A loop arginine stood at the edge of a largely hydrophobic, helical site on the target, a DUF126 domain-containing protein from a Chloroflexota bacterium. The starting design was a 71-residue minibinder with three helices. All structures and binding effects were computed rather than measured, and may be mistaken.

Target sequence: MQLIQGHALISGNAQGDVIFTDEPLSFWGGYSAREGKIIDTHHALFGTNVAGKIFVLPSARGSSTGSGILLEAIRLGNAPAALILKRRDAILALGAIVGRELYDKILPIVIVSEKEFVKLHKAHFACLHMDGVIEYE

Starting binder sequence: MSKISEKKRERVKEALRTILEMVKESEDPEERQLKGVVESFIDDIDSSEKISLKALAKKFRDKLRQAFGER

The predicted pose of the binder on its target:
């Protein structure tokens, strides 16, 4: 079990299997709220189900309506268990925080440095804590 | 189709204000556009005393789609 201290953009506890990509994702058009999976045919993770997983990616691609897609995924129980990102993302944060208030479902978002992001490439399981600490193995 | 409580309305608005604070000093054009969308959404909540969760979620999605041009 190894530790990373991230910055909790949206605080919460979460745990699950890790899905890692170094490719940004457009949540609008690239994520199915209905299925909890990546539907962008050009993305390396096309067809992968990330519902309930700790989803590690560098950023969203574009500023589109990703907040709305994430909100709907939260409503349906098909969102990732948490997001770990390299950069602050106000659009994803908006979706998560509105989902928390409307549906009482927390989707933590933790921001990590490039060095920490690279360490997560080989992670299989992670636990996220309220203070942005990530335990992984 | 139950309407959201006044307590929940206030919690949603407060959550939206944390997003406004997050992007308050941003010069990123996309974050500045997001600021406007969030401000508009707060105004909609303030003008809608009898709104359901479903209707509120729809307003949220519609504002984002309109502001960012996605279909």
């Amino acid at each position: 079990m190894q530790l990373i201290q991230g910055h909790a953009l949206i605080s919460g506890n979460a745990q699950g299997d890790v899905i890692f990509t170094d490719e940004p994702l457009s949540f609008w058009g690239g994520y199915s709220a209905r299925e909890g999976k990546i539907i962008d045919t050009h993305h390396a993770l096309f067809g992968t189900n990330v519902a309930g997983k700790i989803f590690v990616l560098p950023s969203a691609r574009g500023s589109s309506t990703g907040s709305g897609i994430l909100l709907e995924a939260i409503r349906l129980g098909n969102a990732p268990a948490a997001l770990i990102l390299k950069r602050r993302d106000a659009i994803l944060a908006l979706g998560a925080i509105v989902g928390r208030e409307l549906y009482d479902k927390i989707l933590p978002i933790v921001i990590v440095s490039e060095k920490e992001f690279v360490k997560l490439h080989k992670a299989h399981f992670a636990c996220l804590h309220m203070d942005g600490v990530i335990e992984y193995e | 189709m139950s309407k959201i409580s006044e307590k929940k309305r206030e919690r949603v608005k407060e959550a939206l204000r944390t997003i406004l604070e997050m992007v308050k000093e941003s010069e990123d054009p996309e974050e500045r556009q997001l600021k406007g969308v969030v401000e508009s959404f707060i105004d909609d909540i303030d003008s809608s005393e009898k709104i359901s969760l479903k209707a509120l979620a729809k307003k949220f999605r519609d504002k984002l789609r309109q502001a960012f041009g996605e279909r």

Each variant carried one binder mutation and was compared with the incumbent, the best design up to that point.

## Leu56 to Val

Binder Leu56, in helix 3, grazed target Leu102. The interaction made by the Val variant was predicted to keep the incumbent's strength. Valine rested more fully against Leu102, suggesting that either aliphatic side chain suited the spot. The starting design remained the incumbent.

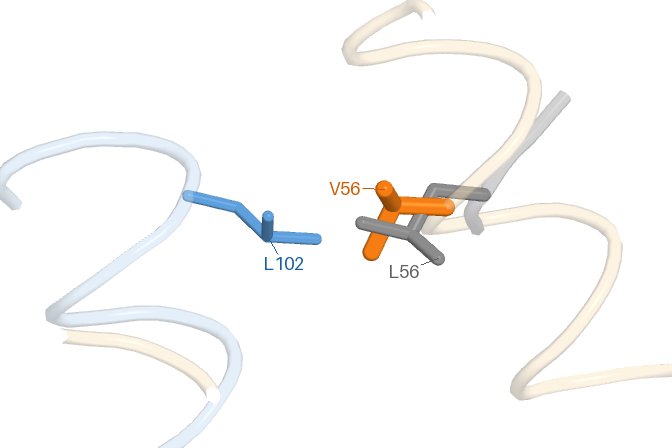
Leu56 to Val beside target Leu102, with the old side chain gray, the new one orange and target residues blue. The close-ups each come from a single predicted structure, whose polar contacts are dashed; a bond that most other predictions lack is treated as absent in the text.

## Ala15 to Tyr

Binder Ala15, in helix 1, lay against target Ile97. Tyrosine was a predicted downgrade to binding. It reached target Ile10 and hydrogen-bonded to the target backbone at Ser11, but the pose shifted and binder Lys8 lost its original partners. The ring was probably too large to fit without displacing the binder.

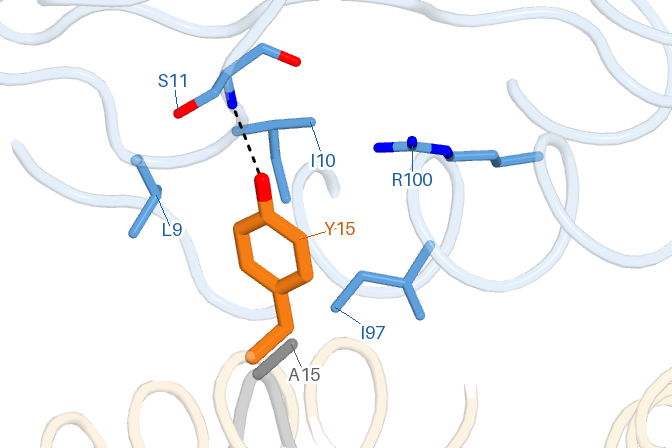
Ala15 to Tyr near target Ile10, Ser11 and Ile97, with the old binder laid onto the new pose.

## Leu16 to Met

Binder Leu16, in helix 1, lightly touched target Leu94 and Val98. Once it became Met, the modelled interaction was undermined. Methionine made firmer contact with Leu94, while binder Met22 lost target Ala93 and nearby polar contacts rearranged. These changes offered no clear explanation.

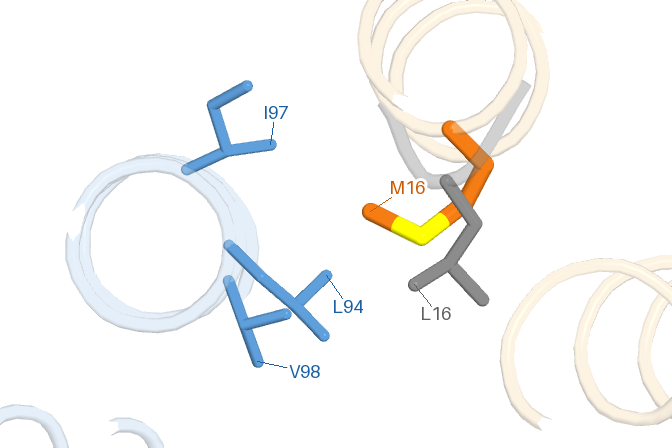
Leu16 to Met near target Leu94, Ile97 and Val98.

## Leu34 to Phe

Binder Leu34, in helix 2, nestled against target Ala90, Ile91 and Leu94. The Phe variant lost much predicted strength against the incumbent. The ring kept those partners and added target Ser64, but the salt bridge from binder Glu31 to target Arg88 broke. The extra bulk may have pried neighboring contacts apart.

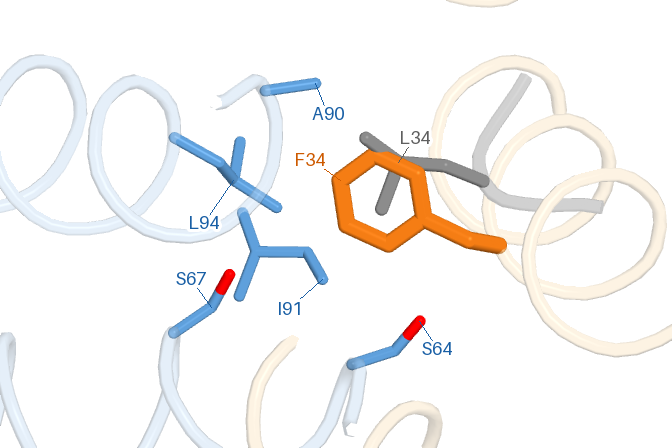
Leu34 to Phe among target Ser64, Ala90, Ile91 and Leu94.

## Thr18 to Ser

Binder Thr18, in helix 1, leaned on target Ile97. Serine was computed to be neutral for binding and was not adopted. It only brushed Ile97, so the contact from threonine's methyl group apparently contributed little.

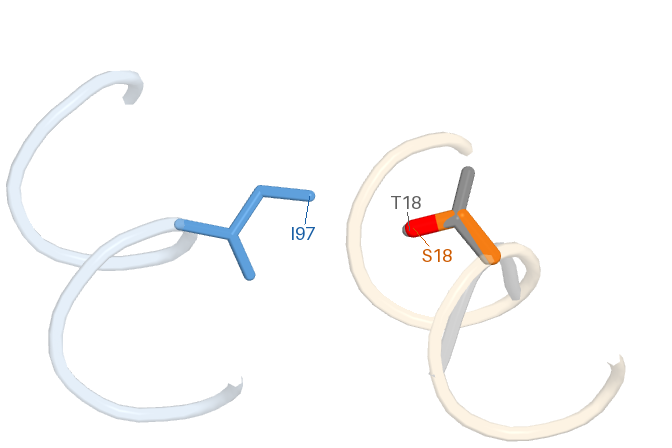
Thr18 to Ser beside target Ile97.

## Leu64 to Phe

Binder Leu64, in helix 3, contacted target Thr65 and Ser67. With Phe in place, the predicted interaction weakened. The ring left Thr65 for target Ile91 and Leu94, and binder Glu30 lost its hydrogen bond to target Ser63. Leucine probably matched this surface better in shape.

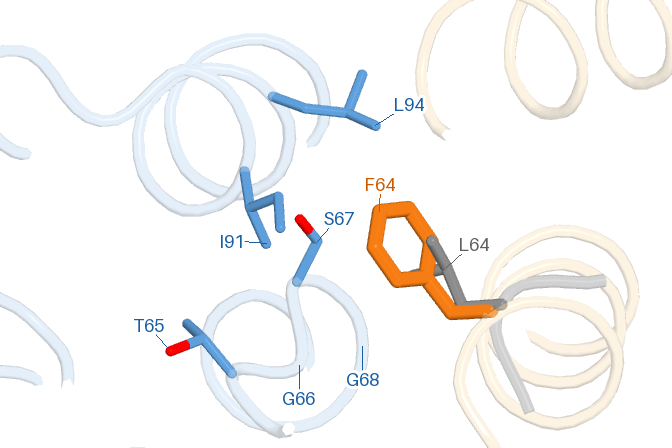
Leu64 to Phe near target Thr65, Ser67, Ile91 and Leu94.

## Leu34 to Gly

Binder Leu34 covered the hydrophobic patch of target Ala90, Ile91 and Leu94. The Gly variant lost modelled strength against the incumbent. Only a faint contact with Ile91 remained, and glycine may also have loosened the helix. Taken with the Phe result, this suggested a space sized for leucine.

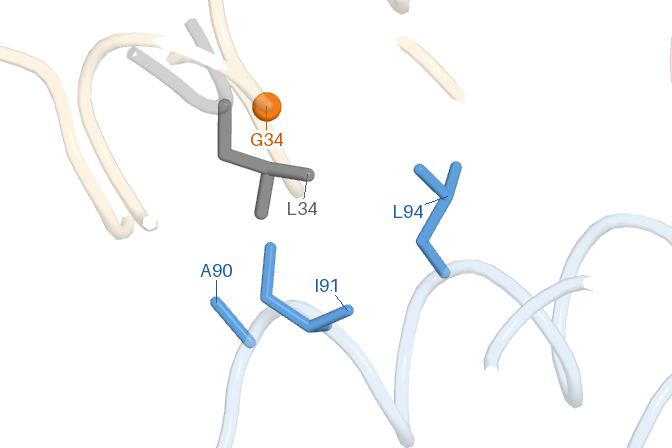
Leu34 to Gly opposite target Ala90, Ile91 and Leu94.

## Glu31 to Ala

Binder Glu31, in helix 2, formed a salt bridge with target Arg88. Alanine was a large downgrade to predicted binding. It made no stable target contact, and the backbone hydrogen bond between binder Met22 and Arg88 also disappeared. The carboxylate likely held the arginine in place for both interactions.

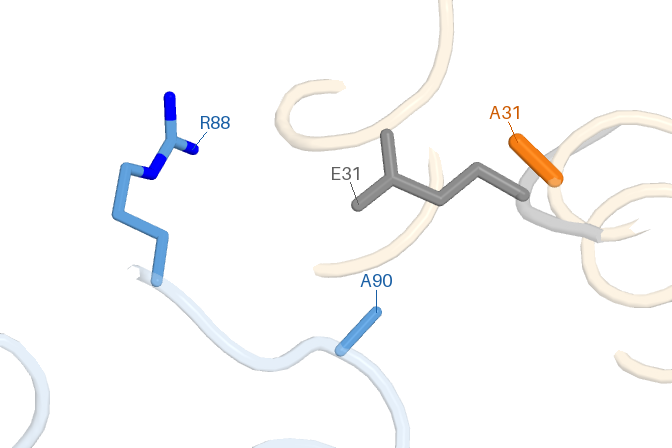
Glu31 to Ala near target Arg88 and Ala90.

## Arg65 to Tyr

Binder Arg65, in helix 3, made marginal contact with target Thr65. After mutation to Tyr, the computed interaction was preserved, and the incumbent stayed. Tyrosine met target Trp28 while binder Glu70 withdrew from it, so one contact may simply have replaced another.

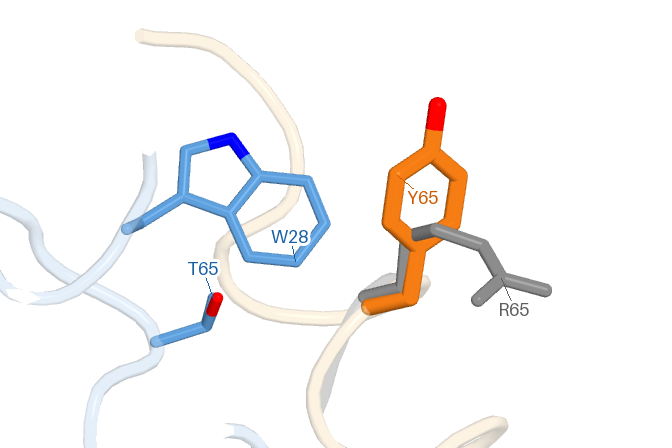
Arg65 to Tyr near target Trp28 and Thr65.

## Leu53 to Phe

Binder Leu53, in helix 3, sat against target Leu102. The Phe variant lost predicted strength against the incumbent. Despite its size, the ring scarcely reached Leu102, and binder Ala15 lost target Ile97. The aromatic side chain probably could not settle into the available space.

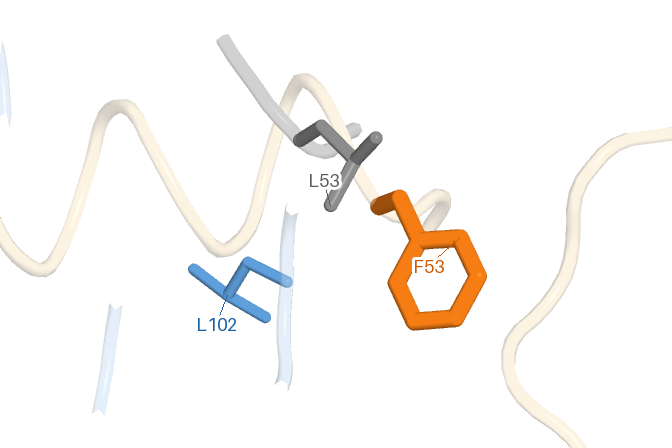
Leu53 to Phe beside target Leu102.

## Leu53 to Val

Binder Leu53, with its contact to target Leu102, was next changed to Val. This was a predicted upgrade to binding. Valine kept Leu102 and added target Tyr103, suggesting that a compact, branched side chain allowed a closer fit. The variant became the incumbent, and Val53 was carried forward.

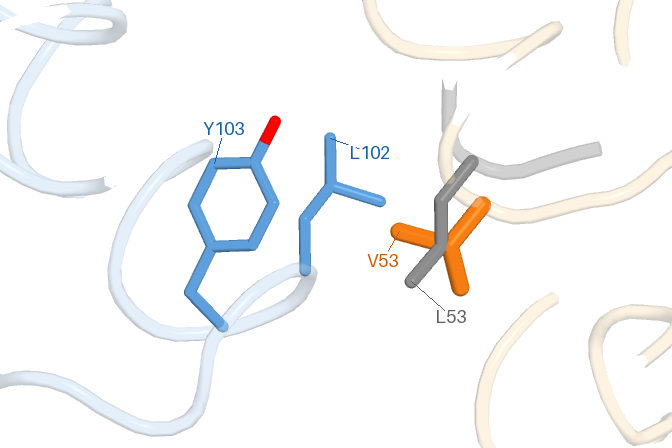
Leu53 to Val beside target Leu102 and Tyr103.

## Glu31 to Gln

Binder Glu31 still paired with target Arg88. Once Gln replaced it, the modelled interaction was undermined. Glutamine merely skimmed target Ala90, and binder Met22 again lost its hydrogen bond to Arg88. Because Gln resembles Glu in size, this result and that for Ala pointed to the negative charge as the important feature.

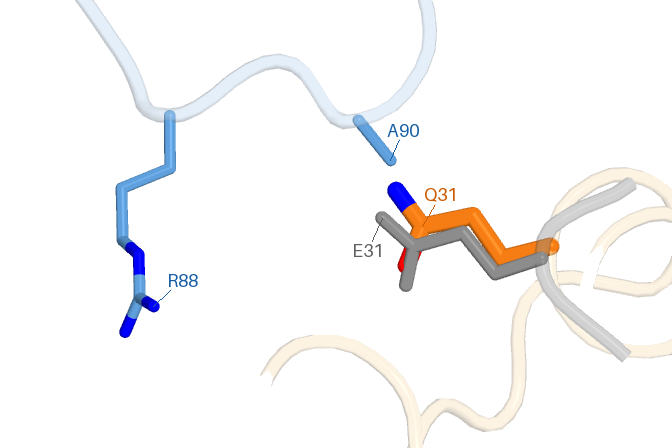
Glu31 to Gln near target Arg88 and Ala90.

## Lys8 to Val

Binder Lys8, in helix 1, hydrogen-bonded to the backbone of target Leu102 and formed a salt bridge with target Asp104. The Val variant kept the incumbent's predicted strength and was not adopted. Valine lost both interactions and only grazed target Glu101. Those polar contacts were perhaps too exposed to water to contribute much.

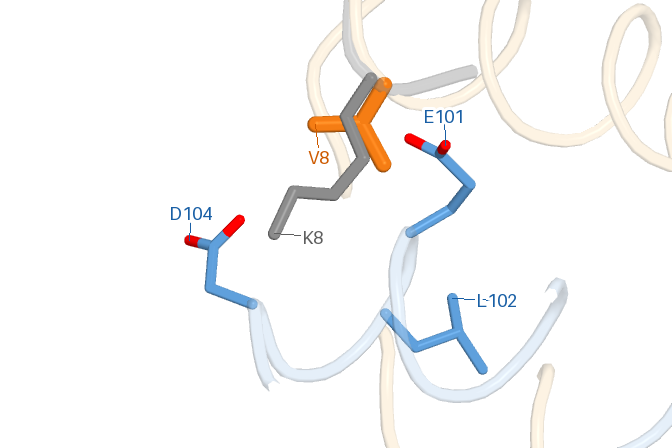
Lys8 to Val near target Glu101, Leu102 and Asp104.

## Leu64 to Arg

Binder Leu64 rested on target Ser67 in the incumbent. Arginine was a severe downgrade to computed binding. It moved to target Gly68 without finding a salt bridge, and binder Phe60 lost Ser67. As with Phe, a larger side chain seemed to fit poorly, here with the probable added cost of an unpaired charge.

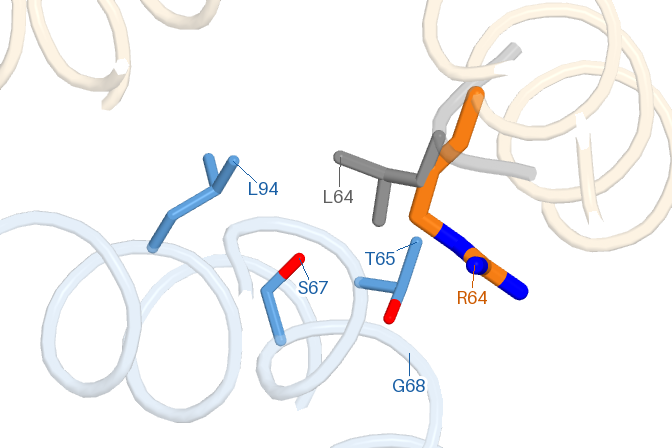
Leu64 to Arg near target Thr65, Ser67, Gly68 and Leu94.

## Val12 to Leu

Binder Val12, in helix 1, only just reached target Glu101 and Leu102 in the incumbent. Once it became Leu, the predicted interaction was strengthened. Leucine lay against target Val98 and Glu101, and binder Leu56 closed onto Leu102. The longer side chain likely filled a gap. This variant became the incumbent, carrying both Leu12 and Val53.

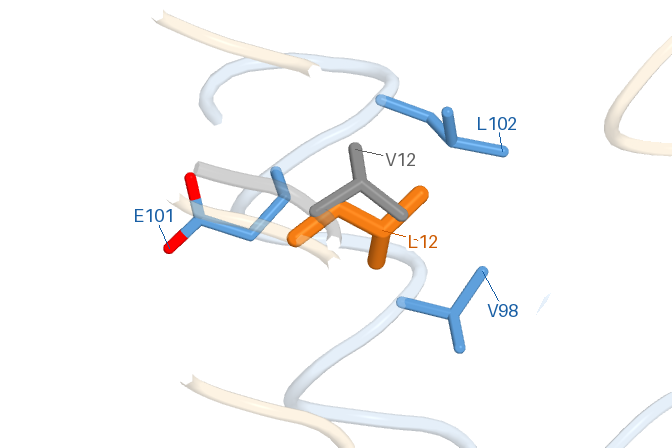
Val12 to Leu near target Val98, Glu101 and Leu102.

## Val23 to Ala

Binder Val23, in helix 1, had slight contact with target Ala90. The Ala variant lost modelled strength against the incumbent. Alanine made no lasting target contact, and binder Met22 and Glu31 lost their polar links to target Arg88, with Glu31 moving near the like-charged target Asp89. Valine may have supported the geometry around the arginine.

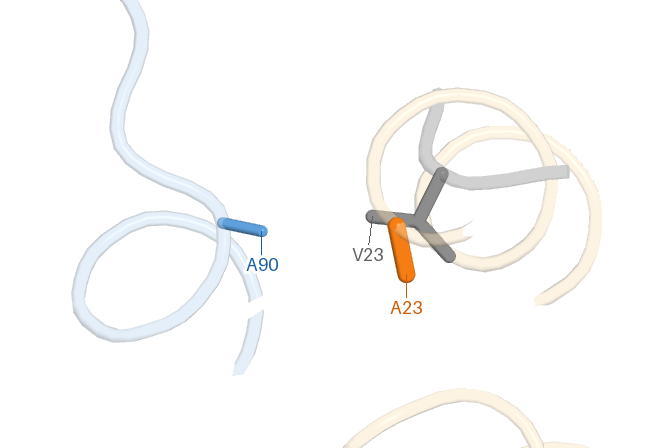
Val23 to Ala beside target Ala90.

## Ala57 to Arg

Binder Ala57, in helix 3, brushed target Leu71, Leu102 and Tyr103. Arginine was neutral for predicted binding and was not adopted. It hydrogen-bonded to Tyr103 but also lay against target Arg75, where charge repulsion may have cancelled the gain.

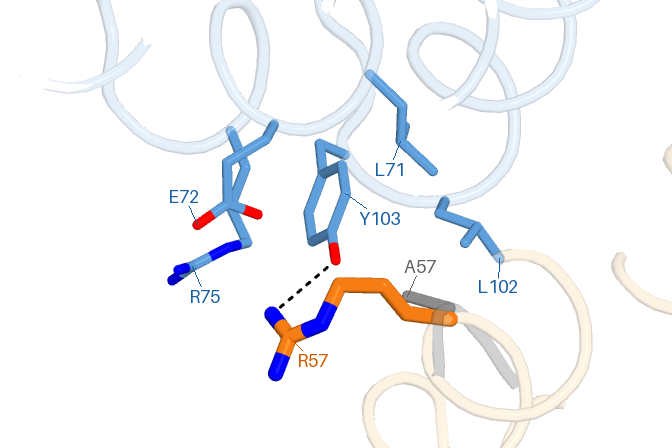
Ala57 to Arg near target Leu71, Arg75, Leu102 and Tyr103.

## The final design and the target's preferences

The best design combined Leu53 to Val with Val12 to Leu. It was predicted to bind better than the starting design, with a confidently modelled interface.

Final binder sequence: MSKISEKKRERLKEALRTILEMVKESEDPEERQLKGVVESFIDDIDSSEKISVKALAKKFRDKLRQAFGER

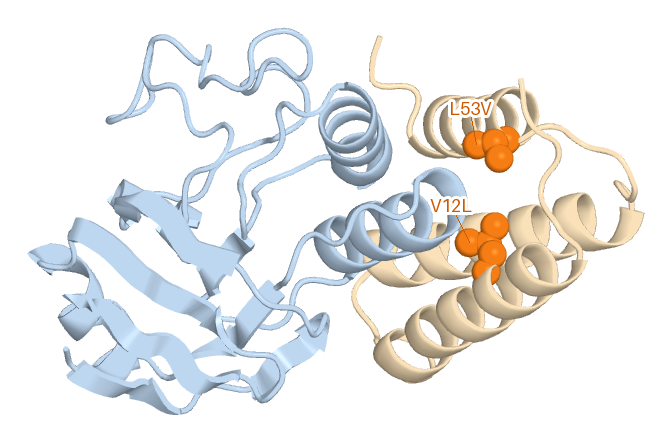
The final complex, with the target pale blue, the binder pale orange and the side chains that differ from the start as orange spheres.

The predictions favored a closely fitted hydrophobic face over the target helix running from Ala90 to Tyr103. On the binder, that meant leucine at 34 against target Ala90, Ile91 and Leu94, leucine at 12 reaching target Val98, and compact valine at 53 against target Leu102 and Tyr103. Binder Leu64 suited the adjoining target Thr65 and Ser67. Binder Ile19, Met22, Val38 and Phe60 also lined the interface but were never varied.

The clearest polar preference was for a negative charge at binder position 31 facing target Arg88, with Val23 retained nearby. Binder positions 8, 18, 56, 57 and 65 tolerated the substitutions tested. The predictions disfavored aromatic rings at binder positions 15, 34, 53 and 64, arginine at 64, methionine at 16, and trimming 23 to alanine or 34 to glycine. Overall, they favored modest adjustments of aliphatic size that left the Arg88 salt bridge intact.